Designing a minibinder against a Thermococcus DUF835 protein

How does a small helical protein grip a surface where charged, polar and aromatic side chains lie close together? This site, on a DUF835 domain-containing protein from an unclassified Thermococcus, mixes arginine and glutamate with tyrosine and histidine. Covering such groups strips water from them, and a binder has to repay that cost.

Target sequence: MREILVHYELVPVVELRGDGGNERITPGLYIVTVKNAVPLLKRFLAGRAVAIISRTPPEFFRTTLGIEKTPVIWLTSVGGKDTVHPRRLEYLTHLLVQFMRKSEAEKVIYLDGVEYLMTENGFIPVFKFLAYLKDHAVMNNTIILVPIDPKSIGEREFRLLSREFETIGDD

Starting minibinder, 74 residues: MTLKEKHEALEKAHDALIELFNDLADELEALEENPEAQEAADLVDELMGITVKKYFAVMDLLDKVIKEMEEAAQ

Structure prediction before any mutation:
Amino acid sequence: MREILVHYELVPVVELRGDGGNERITPGLYIVTVKNAVPLLKRFLAGRAVAIISRTPPEFFRTTLGIEKTPVIWLTSVGGKDTVHPRRLEYLTHLLVQFMRKSEAEKVIYLDGVEYLMTENGFIPVFKFLAYLKDHAVMNNTIILVPIDPKSIGEREFRLLSREFETIGDD
Amino acid sequence: MTLKEKHEALEKAHDALIELFNDLADELEALEENPEAQEAADLVDELMGITVKKYFAVMDLLDKVIKEMEEAAQ
Repeated sequence: MREILVHYELVPVVELRGDGGNERITPGLYIVTVKNAVPLLKRFLAGRAVAIISRTPPEFFRTTLGIEKTPVIWLTSVGGKDTVHPRRLEYLTHLLVQFMRKSEAEKVIYLDGVEYLMTENGFIPVFKFLAYLKDHAVMNNTIILVPIDPKSIGEREFRLLSREFETIGDD
Repeated sequence: MTLKEKHEALEKAHDALIELFNDLADELEALEENPEAQEAADLVDELMGITVKKYFAVMDLLDKVIKEMEEAAQ
């Protein structure tokens, strides 16, 4: 039986942008439309426990972010440790809400691969999944960053997402 | 066993149950030419979703009850 234990790692606050308070946002779920969302994720790492869900190999995040024991879940249909099948939205829900509830610490979740989830499950189930996660993020002092390329989904679908979830866009 | 200990025990039991549901659904779905296996996988997914949502609703309420009991004891 596979068990996924989500670790948090408190990274040093590397601040030096003056007041630093400009990097705080209200707990919740945010659609991120910038081309490379990883620099944005770095702005929220200090002082927060981190979980990453992606189609990108786990080694990339550990190397790029300099975090040593970050839970990275790989979305794939091939089984293995620290993987989730993209059709198992309810299992992914379990893992993420459990992570959000694990402590009173501030938390950040990088939830990449949503287009893949939509391909495997359809738009409506994934929309409901995101809405449920947002509710738990608000309750549990968590910021969820969801990178989505607006060109990779339908205009109607992106408009629906933008109406329900705040967007952090391109310059 | 205290309420707080039951809360912790329930978390462990739920984690084990959800892992089993996930493994079972994946195994049944892999039997691609078996329509009964596909139907069973769908039912396991549905049951898993209901279980996860009910579990977190219970745990949210248990957190509040435990917190209130601890505050009343101060």

Every structure and every change in binding described here is computed rather than measured. Each variant is made from the working design, meaning the best so far, and compared with it. Mutations are always in the binder, and target residues are identified as such.

1. Do A16I and A25E damage predicted binding? Both sit in helix 1, where A16 has no steady target contact and A25 rests against target R88. They do; predicted binding suffers greatly, and the starting sequence remains the working design. The variant cannot be placed reliably on the target, so its contacts offer no explanation. Glutamate might seem a natural partner for arginine, but either larger side chain could be hard to accommodate.

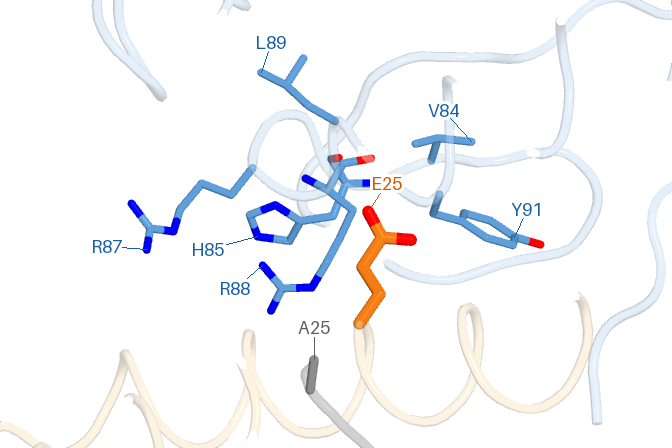
A25E is overlaid on the earlier pose near target R87, R88 and Y91, with the old side chain gray, the new one orange and target residues blue. Here and below, any dashes link polar atoms that lie close in one sampled model; the text counts only contacts that most of the models share.

2. Is the effect of D45F and M59Q on predicted affinity positive, negative or null? In helix 2, D45 forms a salt bridge with target R88, and M59 grazes target R101. Strongly negative, and neither mutation is kept. No dependable bound structure emerges. Phenylalanine cannot form the salt bridge and would put a bulky nonpolar ring beside charged groups, a plausible cause, though M59Q may contribute.

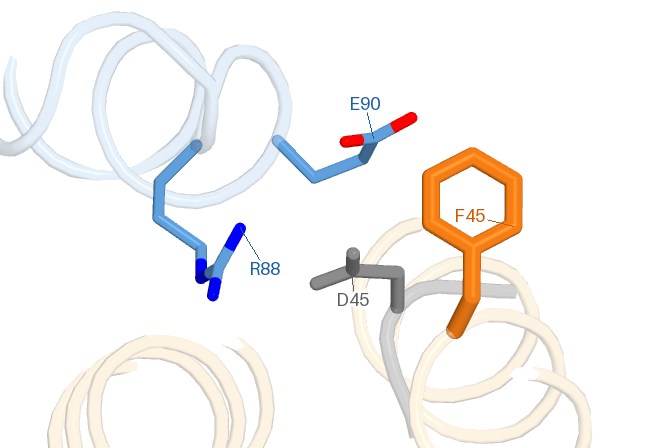
D45F is overlaid on the earlier pose beside target R88 and E90.

3. Is predicted binding enhanced by D15N and A25I? In helix 1, D15 hydrogen-bonds to target Q98, and A25 lies against target R88. Yes, enhanced, and this becomes the working design. N15 keeps the bond to target Q98 and also packs against target H7, while I25 still meets target R88. Elsewhere, binder N22 gains a hydrogen bond to target R88, while binder H14 loses its bond to target H94 and binder D45 loses its salt bridge. Isoleucine may cover the arginine's hydrocarbon stem better, and a neutral amide may be cheaper to bury than a carboxylate, but the credit cannot be divided.

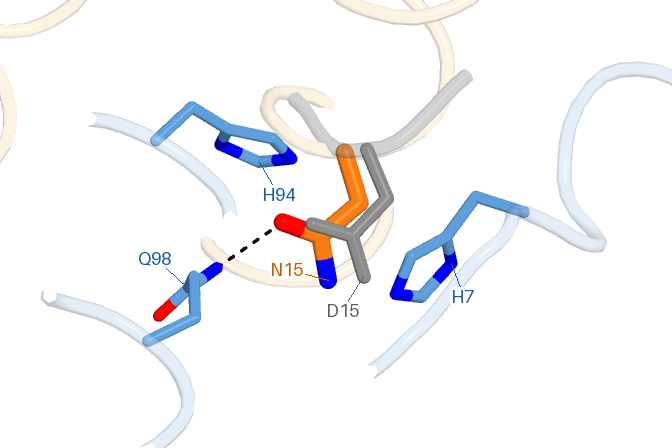
D15N is shown with target H7, H94 and Q98.

4. Do E19W, F56L and M59D weaken modelled binding? E19, in helix 1, lies against target H7, Y8 and Y91, hydrogen-bonding to Y91 and the Y8 backbone. In helix 2, F56 covers target V97, Q98 and R101, and M59 just reaches that arginine. They do; modelled binding falls sharply, and the variant is dropped. Its position on the target is uncertain. Losing the glutamate's hydrogen bonds or the phenylalanine's broad face could each be costly.

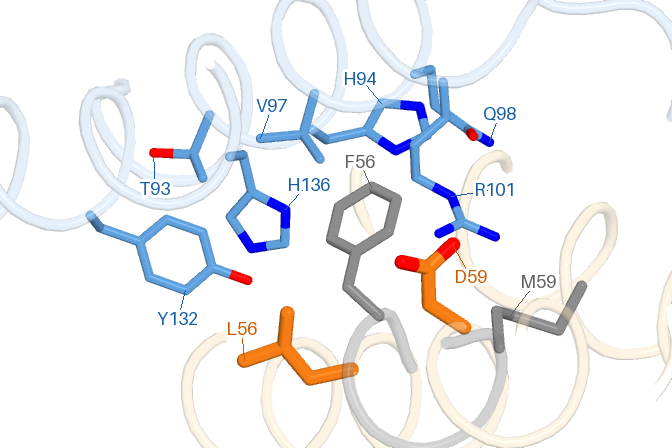
F56L and M59D are overlaid on the earlier pose near target H94, V97, Q98 and R101.

5. Do D26N and D45Q raise computed affinity, lower it or leave it alone? D26, in helix 1, forms a salt bridge with target R88, while D45, in helix 2, now only brushes target R88 and E90. They lower it greatly, so the working design stands. No clear binding arrangement is found. Both mutations remove negative charge near target R88, and the loss of the intact salt bridge at position 26 is the likelier problem.

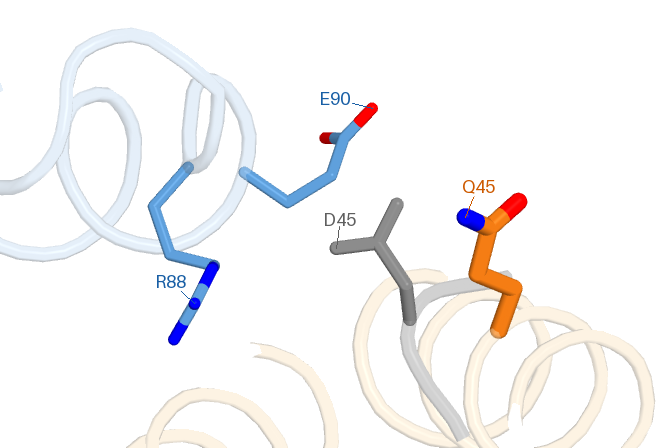
D45Q is superimposed on the earlier pose with target R88 and E90.

6. Is binding expected to improve with A16L and M48V? A16, in helix 1, skims target L5, and M48, in helix 2, nestles against target R88, E90 and Y91. No, it is expected to be much diminished, and both mutations are discarded. The complex cannot be modelled with confidence. Short, branched valine may fail to span the surface that flexible methionine covers, or leucine may crowd position 16.

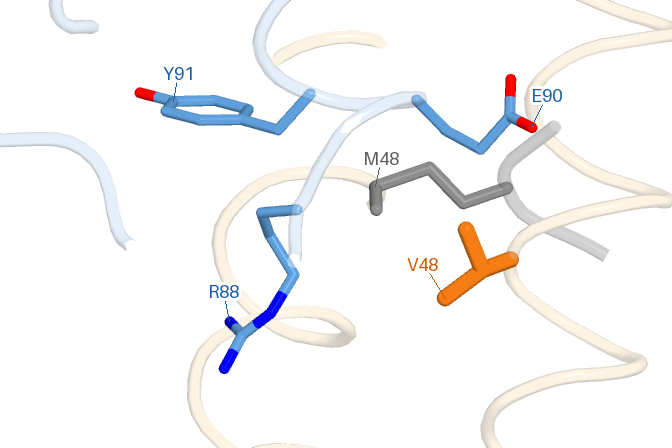
M48V is overlaid on the earlier pose among target R88, E90 and Y91.

7. Do D45Q, M59A and M69Q damage predicted binding? All lie in helix 2: D45 brushes target R88 and E90, M59 grazes target R101, and M69 has no steady target contact. They don't; predicted binding improves, and all three join the working design. Q45 packs against target E90 and hydrogen-bonds to it and to the backbone of target R87. A59 stays marginal, Q69 finds no steady partner, and binder F56 gains contact with target H94. The contacts point to Q45, whose amide can donate hydrogen bonds where aspartate would repel a glutamate, although no variant isolates it. Its presence here also suggests that D26N was the liability in variant 5.

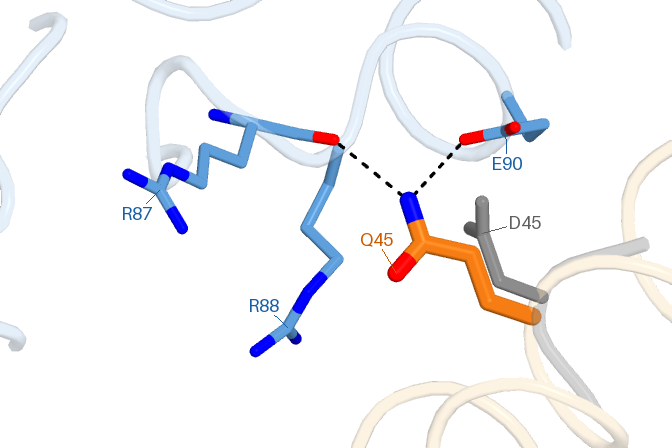
D45Q is shown with target R87, R88 and E90.

8. Is the effect of I25T and A59G on modelled affinity positive, negative or null? I25, in helix 1, leans on target R88, and A59, in helix 2, scarcely meets target R101. Strongly negative, and the working design is unchanged. There is no trustworthy pose to inspect. Threonine offers less nonpolar surface than isoleucine, and glycine tends to destabilize helices, so the damage may involve the binder's own structure.

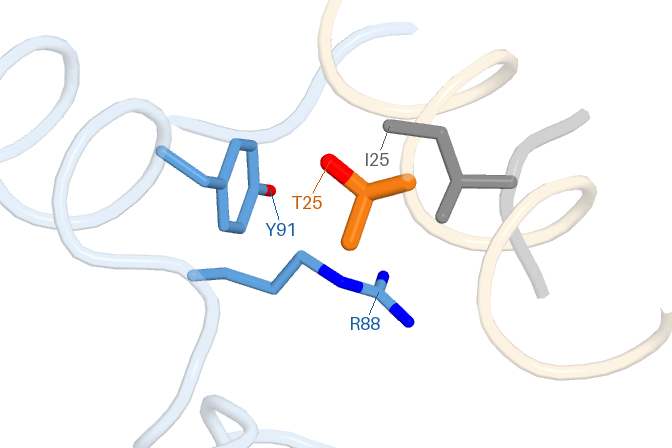
I25T is overlaid on the earlier pose beside target R88 and Y91.

9. Is computed binding enhanced by E19I and N22L? In helix 1, E19 contacts target H7, Y8 and Y91, with hydrogen bonds to Y91 and the Y8 backbone, while N22 bonds to target R88 and rests on target Y91. No, diminished, and neither is kept. I19 packs against target L5, V6 and Y91, and L22 against target R88 and Y91. Binder H14 and Q45 gain hydrogen bonds to target H94 and R88 respectively, but binder I25 loses its packing with target R88, as does binder M48 with target Y91. The new contacts apparently do not repay the lost hydrogen bonds and disturbed packing.

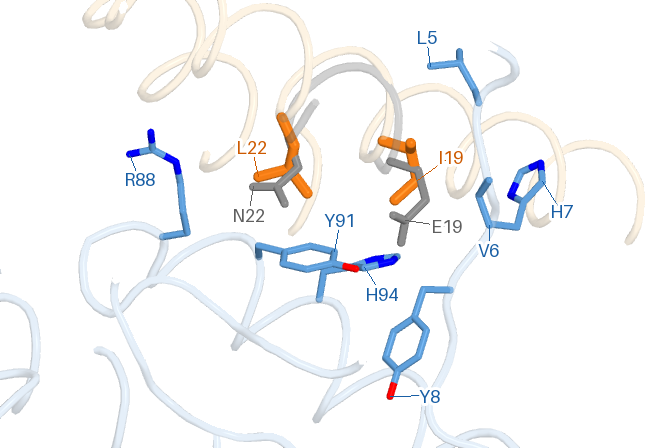
E19I and N22L are shown with target L5, V6, H7, Y8, R88 and Y91.

10. Do I18W, E19S and A59V harm predicted binding? In helix 1, I18 sits against target Y91 and H94, and E19 bonds to target Y91 and the Y8 backbone; in helix 2, A59 grazes target R101. They do; predicted binding suffers greatly, and the variant is set aside. W18 contacts target E90, Y91 and H94, V59 packs against target R101, and binder V52 reaches target T93. However, S19 only skims its target neighbors, and binder Q45 stops packing against target E90. Serine is probably too short to replace glutamate's bonds, which fits variant 9, though the bulky tryptophan may also disturb the fit.

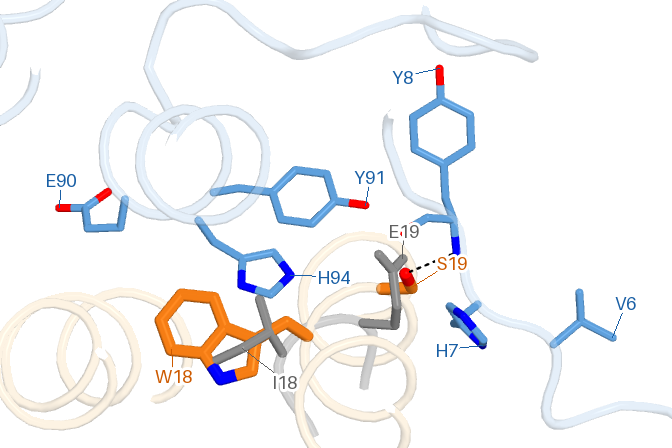
E19S and I18W are shown with target V6, H7, Y8, E90, Y91 and H94.

11. Do N22H, E29I and Y55F move expected affinity up, down or not at all? In helix 1, N22 bonds to target R88 and rests on target Y91, and E29 forms a salt bridge with the same arginine. Y55, in helix 2, lightly contacts target Q98. Expected affinity goes down, so the working design stays. H22 preserves the hydrogen bond and packs against both partners, F55 remains peripheral, and I29 only brushes target R88. The missing salt bridge is the most evident explanation, though it is not tested alone.

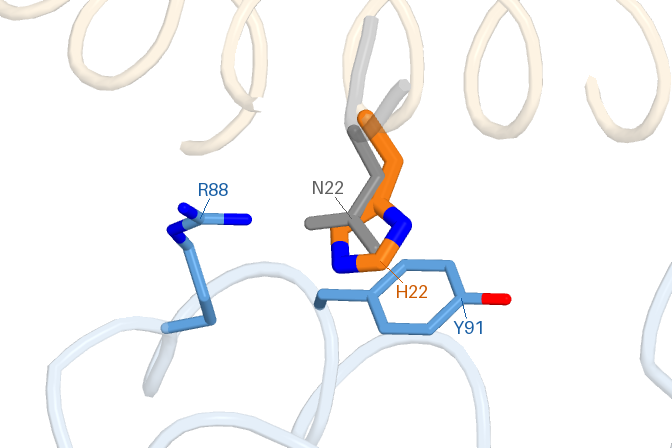
N22H is shown with target R88 and Y91.

12. Is modelled binding strengthened by I25T, D60S and D63H? I25, in helix 1, lies against target R88, while D60 and D63, in helix 2, form salt bridges with target R101. No, diminished, and none carries forward. T25 still packs against target R88, but S60 hardly reaches target R101 and H63 has no steady contact. Binder Q45 also loses its hydrogen bond and packing with target E90. Leaving target R101 without acidic partners probably contributes. Since I25T permits a bound pose here, A59G looks more suspect in variant 8.

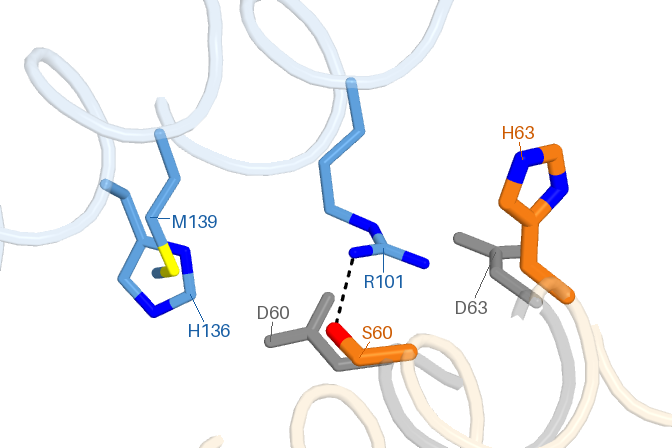
D60S and D63H are shown with target R101, H136 and M139.

13. Do I25V and D26F impair computed binding? These helix 1 neighbors both engage target R88, I25 through packing and D26 through a salt bridge. They do; computed binding is far poorer, and the variant is dropped. No reliable placement results. An aromatic ring can stack with arginine, but nothing suggests that it substitutes for the acid here, and the smaller valine may add to the loss.

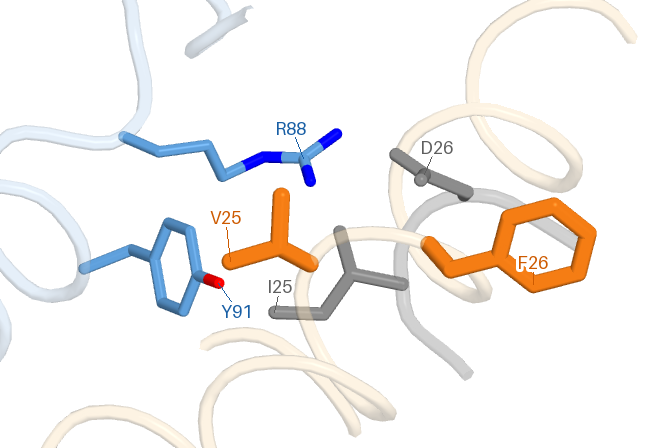
I25V and D26F are overlaid on the earlier pose beside target R88 and Y91.

14. Is the effect of N15D and Q45A on predicted affinity positive, negative or null? N15, in helix 1, contacts target H7 and bonds to target Q98, while Q45, in helix 2, bonds to target E90 and the R87 backbone. Strongly negative, and both amides stay in the working design. The bound arrangement is unresolved. Alanine cannot make glutamine's side-chain hydrogen bonds, and aspartate restores a negative charge in the vicinity of target E9. Either or both could explain the decline.

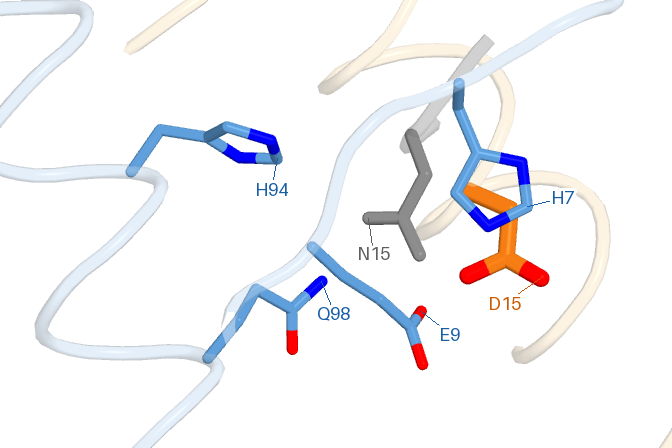
N15D is overlaid on the earlier pose near target H7, E9, H94 and Q98.

15. Is predicted binding enhanced by I18L and D26L? In helix 1, I18 presses against target Y91 and H94, and D26 pairs with the charge of target R88. No, greatly diminished, and the working design is retained. The variant has no well-defined position on the target. As in variants 5 and 13, removing D26 is a likely cause, although leucine's different branching at position 18 could also matter.

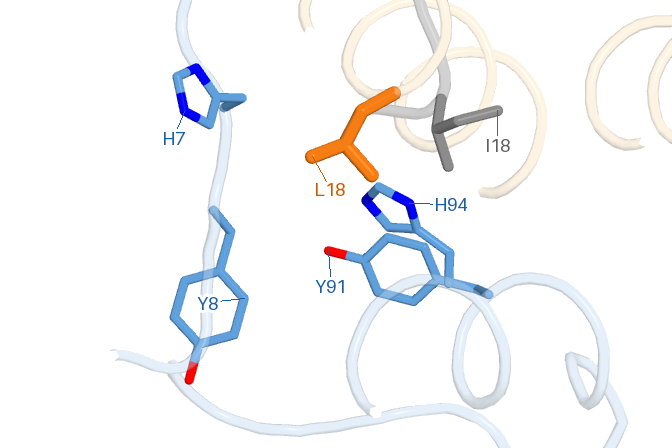
I18L is overlaid on the earlier pose near target H7, Y8, Y91 and H94.

The best design overall is variant 7, which carries D15N, A25I, D45Q, M59A and M69Q. Its predicted binding is far better than that of the starting design, and its interface is modelled with confidence.

Final sequence: MTLKEKHEALEKAHNALIELFNDLIDELEALEENPEAQEAADLVQELMGITVKKYFAVADLLDKVIKEQEEAAQ

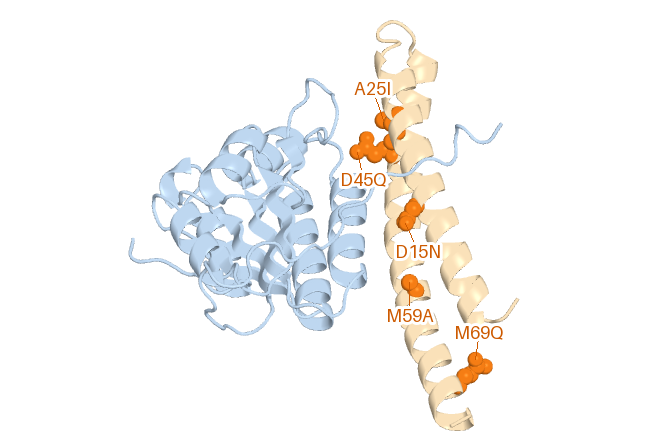
The whole final complex is shown with the target pale blue, the binder pale orange and the side chains that differ from the start as orange spheres.

What does this target want from a binder? The predictions favor acidic side chains facing its arginines: binder D26 and E29 at target R88, and binder D60 and D63 at target R101. They also favor well-placed hydrogen-bonding groups. Binder E19 reaches target Y91 and the Y8 backbone, while neutral amides at binder positions 15, 22 and 45 engage target Q98, R88 and E90 respectively.

Among these polar contacts, the favored design supplies nonpolar packing. Binder I18, M48 and V52 cover the patch around target Y91 and H94, binder I25 lies against target R88, and binder F56 spreads across target H94, V97, Q98 and R101. Binder A16 and K53 add contacts with target L5 and Y132 respectively.

Because every variant combines mutations, lessons about single positions remain inferences. The most consistent are to avoid replacing binder D26 or E19. More tentatively, the predictions disfavor removing the other acids that pair with arginine, enlarging A16, shortening M48 or F56, and putting glycine into helix 2. Trading a salt bridge or hydrogen bond for hydrophobic bulk brings no predicted gain in any variant that tries it.